User: The target is a TusA family sulfurtransferase from Alkalihalobacterium.

Target sequence: MMMLVQENVTIINAKGAFCPGPLVELMKKAKTANGGDVLELWTNEEGSLKDVPEWAKKFNHDYIGQEKEDGYYRIQVRINK

Starting nanobody, numbered sequentially along the chain: QVQLQESGGGLVQAGGSLRLSCAASGRPSIIKFMGWFRQAPGKEREFVATVKWNGDLTVYADFVKGRFTLSRDNAKNMVYLQMNSLKPEDTAVYYCGASVSPLILIPSSKIDYWGQGTQVTVSS

Modelled complex:
């Protein structure tokens, strides 16, 4: 199976981190990302469900969506630069 | 159920343009993302582009480099792939794919619905 997603989507594993840890990790990765890159944050911290879209809007990035897994959330944004 | 039908493939010289179309029917209201993949001879099916059905977000594979533009017409349940500056390496069968996930899913194994494909051949 070809997994092109792993080449075009960057995973940020912040499971176990407390606020503001997950958002901080996302912001760090966003600084080095190229325009058009998709970042996917993994977090148990429910505040991120609000904080990530708010951050994306503030910095003119695109909030893509979120999905709940067993015990954590996957949250995707597309970086604009 | 969603049915997808591609059209617009053909033979074109390098540097030329083609516009692919994909129509969704059945239950298109469940679609969250719709887009294009391609499969060249001897290769795996690879992601080209996808758009969120509300039209505010489009993602392209790196090799596109601004040469392709994905658009949609919600009234007709259509997506279009405008392909410009075509190269021989763009030769492939192009497949329309649709996903019901709120996330972008790029691996072909994660796509819920497929069309039958349309051949694009770019001659040098």
């Amino acid at each position: 199976m070809m997994m092109l997603v792993q080449e075009n989507v960057t995973i940020i594993n912040a499971k176990g981190a407390f606020c503001p840890g997950p958002l901080v990790e996302l912001m760090k990765k966003a600084k080095t990302a190229n325009g058009g890159d998709v970042l996917e944050l993994w977090t148990n911290e429910e505040g991120s469900l609000k904080d990530v879209p708010e951050w994306a809007k503030k910095f003119n990035h695109d909030y893509i969506g979120q999905e709940k897994e067993d015990g954590y959330y996957r949250i995707q944004v597309r970086i604009n630069k | 159920q969603v049915q997808l039908q591609e059209s617009g493939g053909g033979l074109v010289q390098a540097g030329g343009s083609l516009r692919l179309s994909c129509a969704a029917s059945g239950r298109p209201s469940i679609i969250k993302f719709m887009g294009w993949f391609r499969q060249a001879p001897g290769k795996e099916r690879e992601f080209v582009a996808t758009v969120k059905w509300n039209g505010d977000l489009t993602v392209y594979a790196d090799f596109v480099k601004g040469r392709f533009t994905l658009s949609r017409d919600n009234a007709k349940n259509m997506v279009y792939l405008q392909m410009n500056s075509l190269k021989p390496e763009d030769t492939a069968v192009y497949y329309c794919g649709a996903s019901v996930s709120p996330l972008i899913l790029i691996p072909s194994s994660k796509i819920d619905y497929w069309g039958q494909g349309t051949q694009v051949t770019v001659s040098s």

Advisor: Every structure and binding outcome here is a computed prediction, not a measurement.

User: Assess whether Pro102Phe/Leu103Thr, in the nanobody's CDR3, damages binding to the target.

Advisor: It does; predicted binding suffers. The variant trades a rigid proline for an aromatic ring and a hydrophobic leucine for a smaller, polar threonine. Neither it nor the starting design docks reliably, so contacts cannot explain the loss. The starting design remains the current lead.

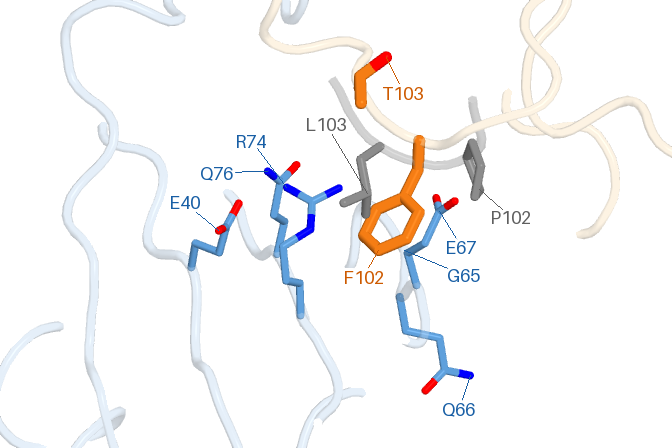
Pro102Phe/Leu103Thr near target Gln66, Glu67, Arg74 and Gln76, with old side chains in gray, new ones in orange and target residues in blue. These views use one predicted model apiece and draw its polar contacts as dashes; only those that persist from model to model count as bonds in the text.

User: Label the CDR3 variant Ile106Leu as gain, loss or neutral for binding.

Advisor: Neutral, by prediction, so it is not kept. The isoleucine has no dependable position against the target, and the leucine only grazes target Gln6 and Glu7. The two side chains are similar in size and hydrophobicity, which may be why little changes.

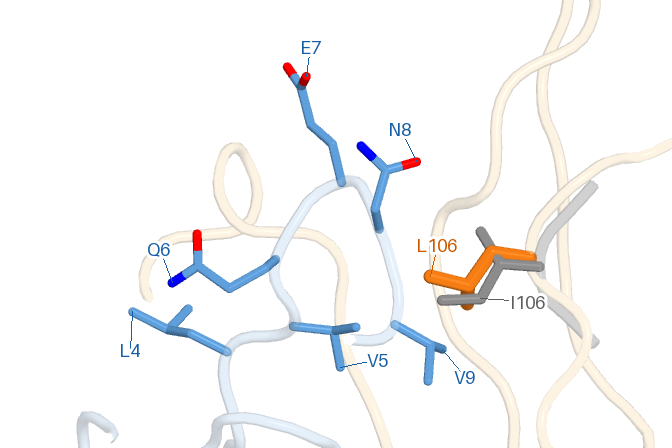
Ile106Leu beside the target stretch from Leu4 to Val9.

User: Is Ile104His/Ser109Leu, also in CDR3, expected to enhance or reduce affinity?

Advisor: It is expected to reduce it, and the current lead stands. Position 104 becomes more polar while 109 becomes hydrophobic. The binding mode is uncertain before and after, and the effects of the two edits cannot be separated.

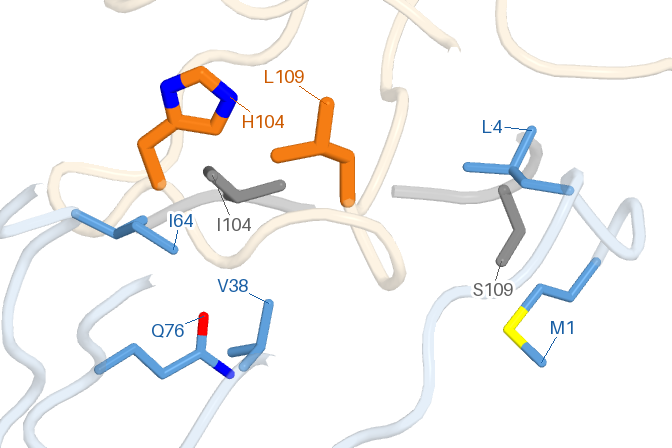
Ile104His/Ser109Leu with target Leu4, Val38, Ile64 and Gln76.

User: Does Ile104Ser alone damage binding?

Advisor: It does; modelled binding suffers, and the edit is dropped. There is still no trustworthy placement to inspect. Since serine removes most of isoleucine's hydrocarbon, a reasonable inference is that position 104 benefits from nonpolar bulk, which also fits the histidine variant.

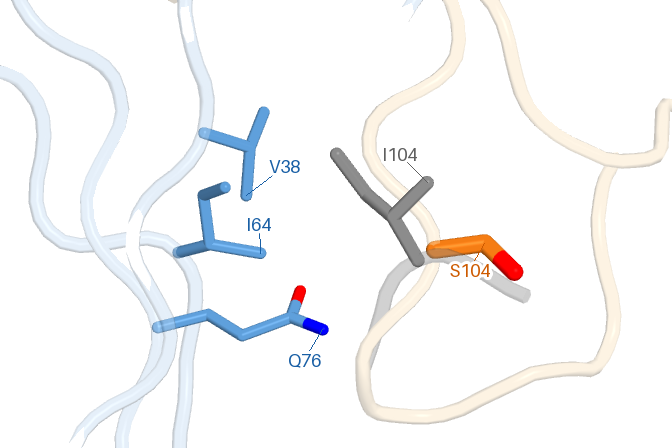
Ile104Ser with target Val38, Ile64 and Gln76.

User: Is Lys52Val/Pro107Tyr a gain, a loss or neutral?

Advisor: A predicted loss, so neither edit is kept. CDR2 gives up a positive charge at 52, and CDR3 exchanges a proline for a large aromatic residue. The nanobody finds no definite site with either sequence, leaving the cause open.

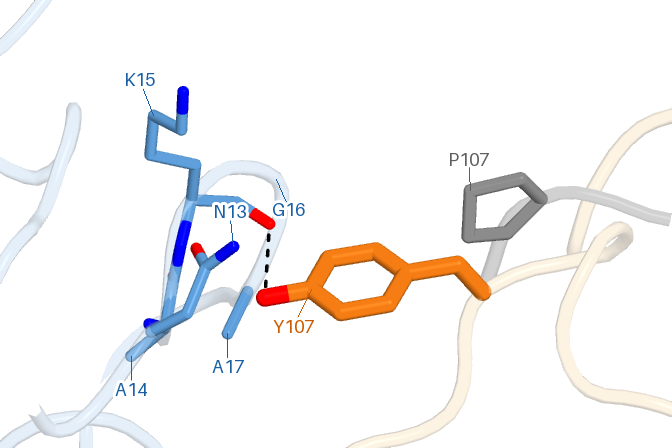
Pro107Tyr near target Asn13 to Ala17, with the old binder laid onto the new pose.

User: Should Leu57Tyr/Ile104Ser be affinity-enhancing or affinity-reducing?

Advisor: It is expected to be reducing. A tyrosine in CDR2 does not bring the Ile104Ser variant back to the level of the current lead, and docking stays unresolved. Because the serine is unfavorable alone, this says little about the tyrosine.

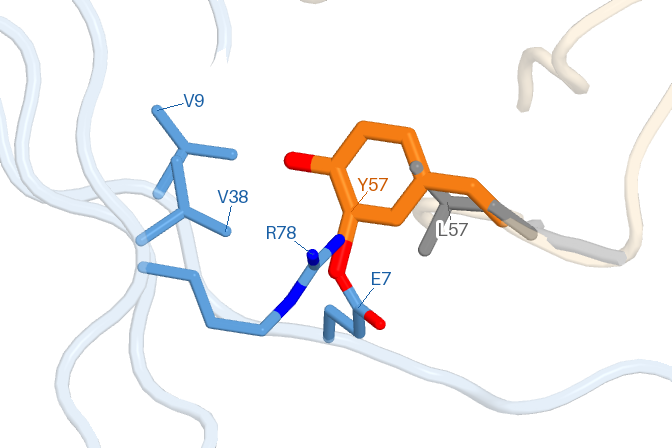
Leu57Tyr near target Glu7, Val9, Val38 and Arg78, with the old binder superimposed on the new pose.

User: Assess whether Lys52His/Leu57Trp harms binding.

Advisor: It does; computed binding is weaker. Both edits put rings into CDR2, and histidine carries much less positive charge than lysine. Added bulk or lost charge could matter, but no reliable interface is available to distinguish them.

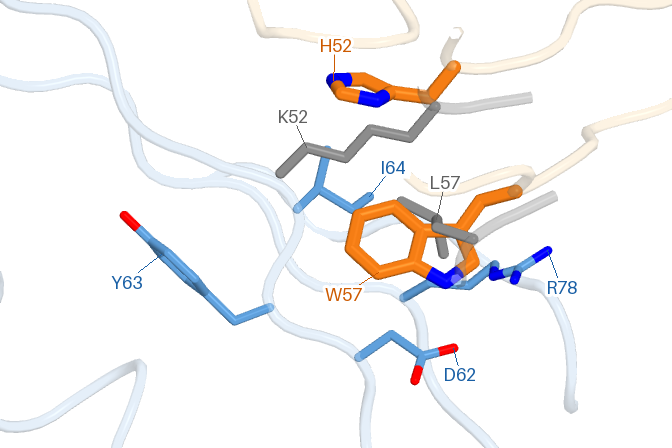
Lys52His/Leu57Trp with target Asp62, Tyr63, Ile64 and Arg78.

User: How would you label Ile104Glu/Pro107Ile: gain, loss or neutral?

Advisor: Loss, in the prediction. CDR3 acquires a negative charge at 104 and loses proline's backbone restraint at 107, without settling on the target. The result fits a hydrophobic preference at 104, although the second edit may contribute.

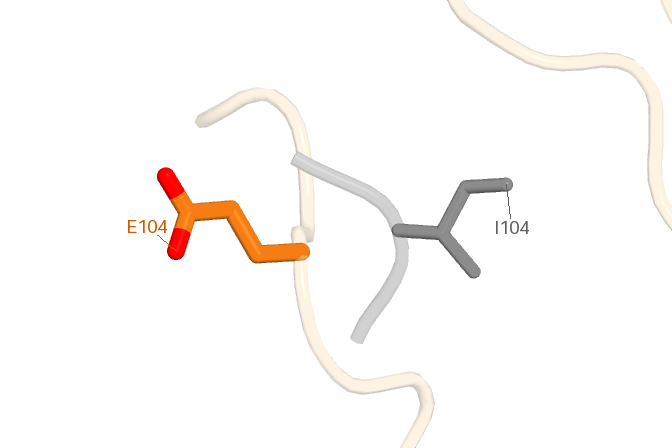
Ile104Glu, with the old binder laid onto the new pose and no target residue near enough to draw.

User: Is Phe33Ala/Leu57Tyr expected to raise or lower affinity?

Advisor: It is expected to lower it. CDR1 loses an aromatic ring while CDR2 gains one. Removing the phenylalanine could cost packing surface or support for the loops, but the placement is too uncertain to show either.

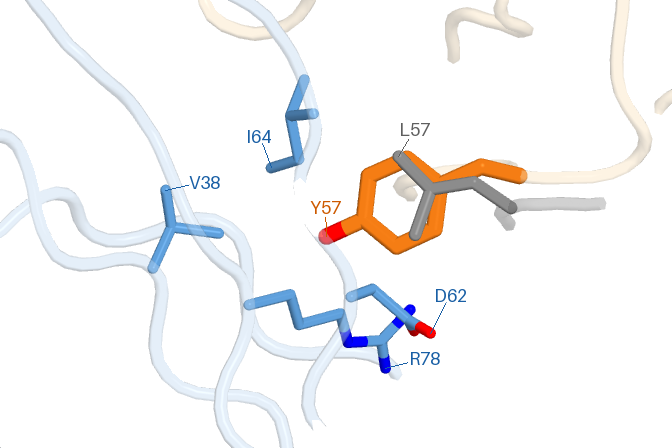
Leu57Tyr with target Val38, Asp62, Ile64 and Arg78.

User: Does Ser101Asp/Leu103Gly damage binding?

Advisor: It does; predicted binding declines. Aspartate adds a charge to CDR3, while glycine removes a hydrophobic side chain and loosens the backbone. No dependable contacts account for the result, and the starting design is still the current lead.

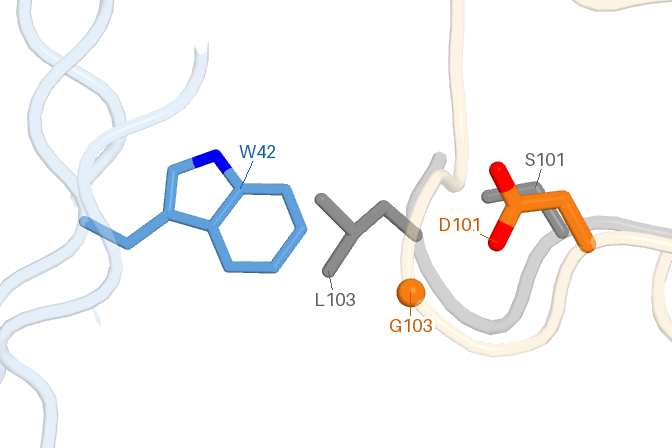
Ser101Asp/Leu103Gly near target Trp42, with the old binder overlaid on the new pose.

User: Label Ile106Arg as gain, loss or neutral.

Advisor: Neutral, as modelled, and it is not carried forward. The binding mode remains undefined. With both leucine and a long, charged arginine tolerated, position 106 appears undemanding in this background.

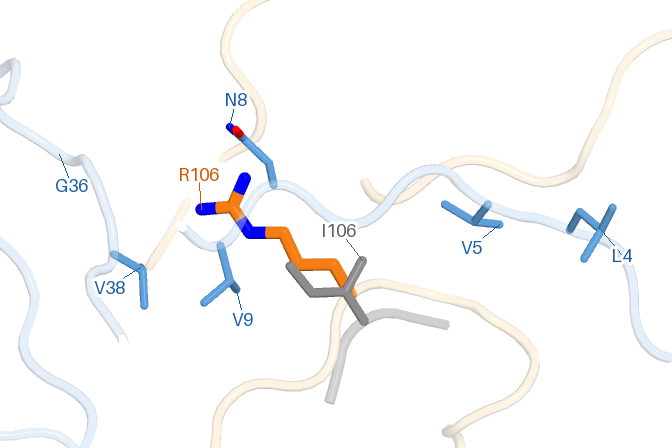
Ile106Arg with target Leu4, Val5, Asn8, Val9 and Val38.

User: Is Leu57Ile expected to be affinity-enhancing or affinity-reducing?

Advisor: Expected to be enhancing, and this variant becomes the current lead. With leucine the nanobody has no settled placement; with isoleucine it takes up a defined one, where this CDR2 side chain rests against target Asp62, Ile64 and Arg78.

These residues lie on the target's strands, where Ile64 and the hydrocarbon stem of Arg78 offer nonpolar surface. Isoleucine has the same atoms as leucine but branches nearer the backbone, so the benefit probably comes from shape.

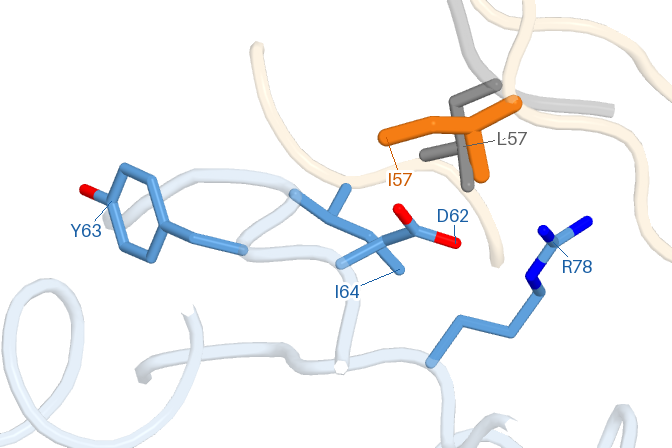
Leu57Ile with target Asp62, Tyr63, Ile64 and Arg78.

User: Assess whether adding Pro102Leu to the current lead damages binding.

Advisor: It does; predicted binding suffers, so the proline stays. Pro102 in CDR3 lies against target Glu67. The leucine instead makes a backbone hydrogen bond to that residue, while elsewhere binder Val59 loses its packing against target Arg78. Proline may hold the loop in a shape that suits the wider interface, a benefit the new bond apparently does not replace.

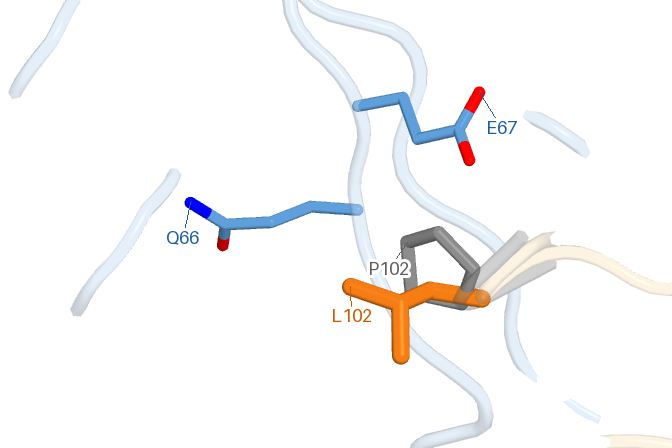
Pro102Leu with target Gln66 and Glu67.

User: Is Ile57Leu/Leu105Gly a gain, a loss or neutral?

Advisor: A computed loss, and the current lead is unchanged. Before the edits, Ile57 meets target Asp62, Ile64 and Arg78, while Leu105 in CDR3 sits against target Asn8, Val9 and Val38 and makes a backbone hydrogen bond to target Gln76. Afterward, the defined binding mode disappears. Restoring leucine at 57 could be enough to explain that, but this variant does not isolate it.

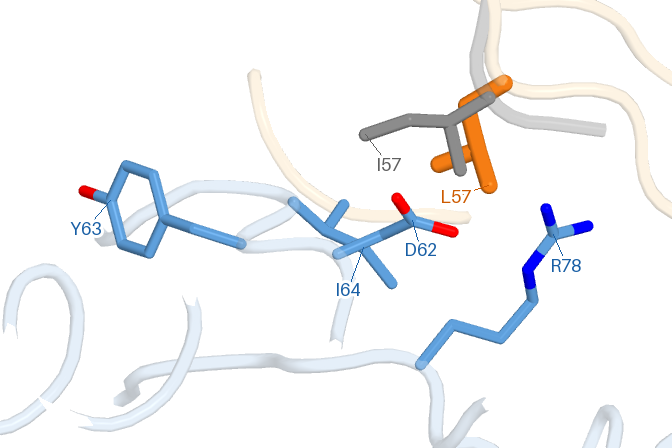
Ile57Leu with target Asp62, Tyr63, Ile64 and Arg78.

User: Is Val100Leu/Pro107Ala expected to enhance or reduce affinity?

Advisor: It is expected to enhance it, and both edits join Leu57Ile in the current lead. Neither CDR3 position holds a consistent contact with the target before or after, and binder Ser101 even loses a hydrogen bond to target Glu67. The contacts therefore do not explain the gain. A change in loop shape is possible, with neither edit individually credited.

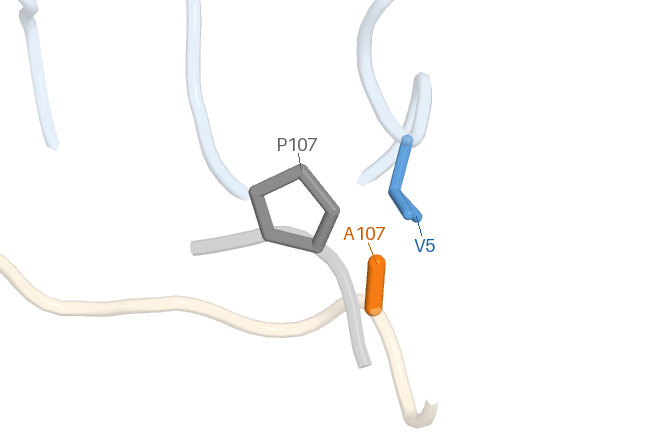
Pro107Ala with target Val5.

User: Assess whether Ile106Thr/Ser109Glu damages binding.

Advisor: It doesn't; predicted binding improves, making this the current lead. Ile106 leans on target Val9, whereas the smaller threonine only brushes target Gln6, Glu7 and Val9. Position 109 has no lasting target contact as serine or glutamate. A more polar CDR3 may suit the solvent and the nearby polar target loop, but the contacts offer no clear cause, and either edit could be responsible.

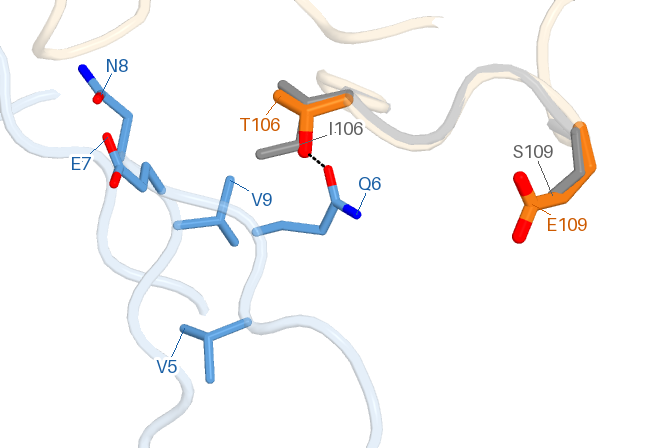
Ile106Thr/Ser109Glu with the target stretch from Val5 to Val9.

User: Label Leu105Gly on its own as gain, loss or neutral.

Advisor: Neutral in the prediction, so the current lead keeps its leucine. In this background Leu105 only skims target Arg74, and the glycine makes a similarly faint contact with target Gln6. Elsewhere, binder Ala107 gains packing against target Leu4, and binder Lys110 against target Leu4 and Gln6, which may offset any cost.

This points toward position 57 as the cause of the Ile57Leu/Leu105Gly loss, although Leu105 is more engaged in that earlier background.

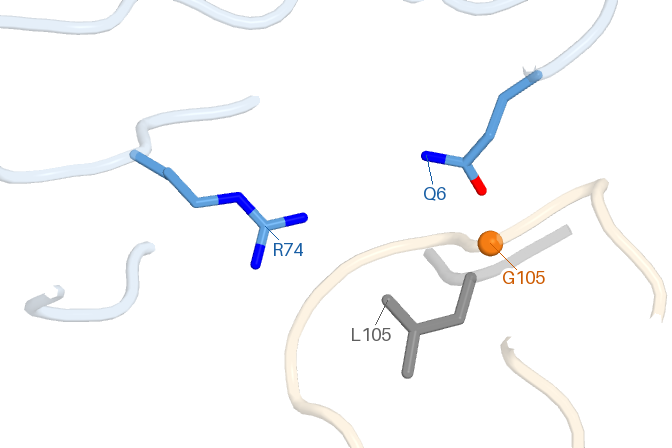
Leu105Gly with target Gln6 and Arg74.

User: Which design is best overall?

Advisor: The one carrying Leu57Ile/Val100Leu/Ile106Thr/Pro107Ala/Ser109Glu. It is predicted to bind far better than the start, with a confidently modelled interface.

Its sequence is: QVQLQESGGGLVQAGGSLRLSCAASGRPSIIKFMGWFRQAPGKEREFVATVKWNGDITVYADFVKGRFTLSRDNAKNMVYLQMNSLKPEDTAVYYCGASLSPLILTASEKIDYWGQGTQVTVSS

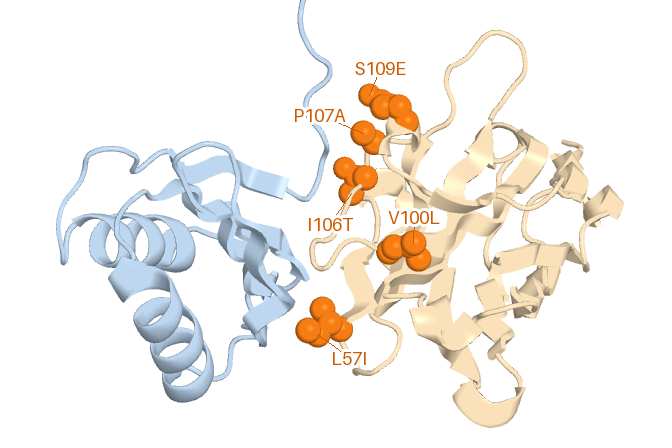
The whole final complex, with the target in pale blue, the binder in pale orange and side chains that differ from the start as orange spheres.

User: What does this target want from a binder?

Advisor: The predictions favor covering the strands around target Ile64 with nonpolar side chains, supported by hydrogen bonds that involve the backbone. Binder Phe33, Ile57 and Ile104 all press against that isoleucine, and binder Lys52 hydrogen bonds to its backbone. Alongside, binder Val59 lies against target Val38 and Arg78. Backbone hydrogen bonds link binder Thr58 to target Arg78, binder Ile104 to target Gln76, and the binder's framework Asp62 to target Asn8. In CDR3, Pro102 meets target Glu67, and Leu103 spans target Gly65, Gln66, Glu67, Arg74 and Gln76.

The clearest preferences come from single edits: isoleucine over leucine at 57, rigid proline over leucine at 102, and hydrophobic isoleucine over serine at 104. Keeping aromatic Phe33, a hydrogen bond donor like Lys52 and hydrophobic Leu103 also looks favorable, as does avoiding large aromatics at 57, though those positions are tested that way only in paired edits. Position 106 accepts varied chemistry, and 105 can lose its side chain in the final background.

Above all, the predictions favor keeping the closely fitted nonpolar patch at 57 and 102 to 104, and avoiding small or polar replacements within it.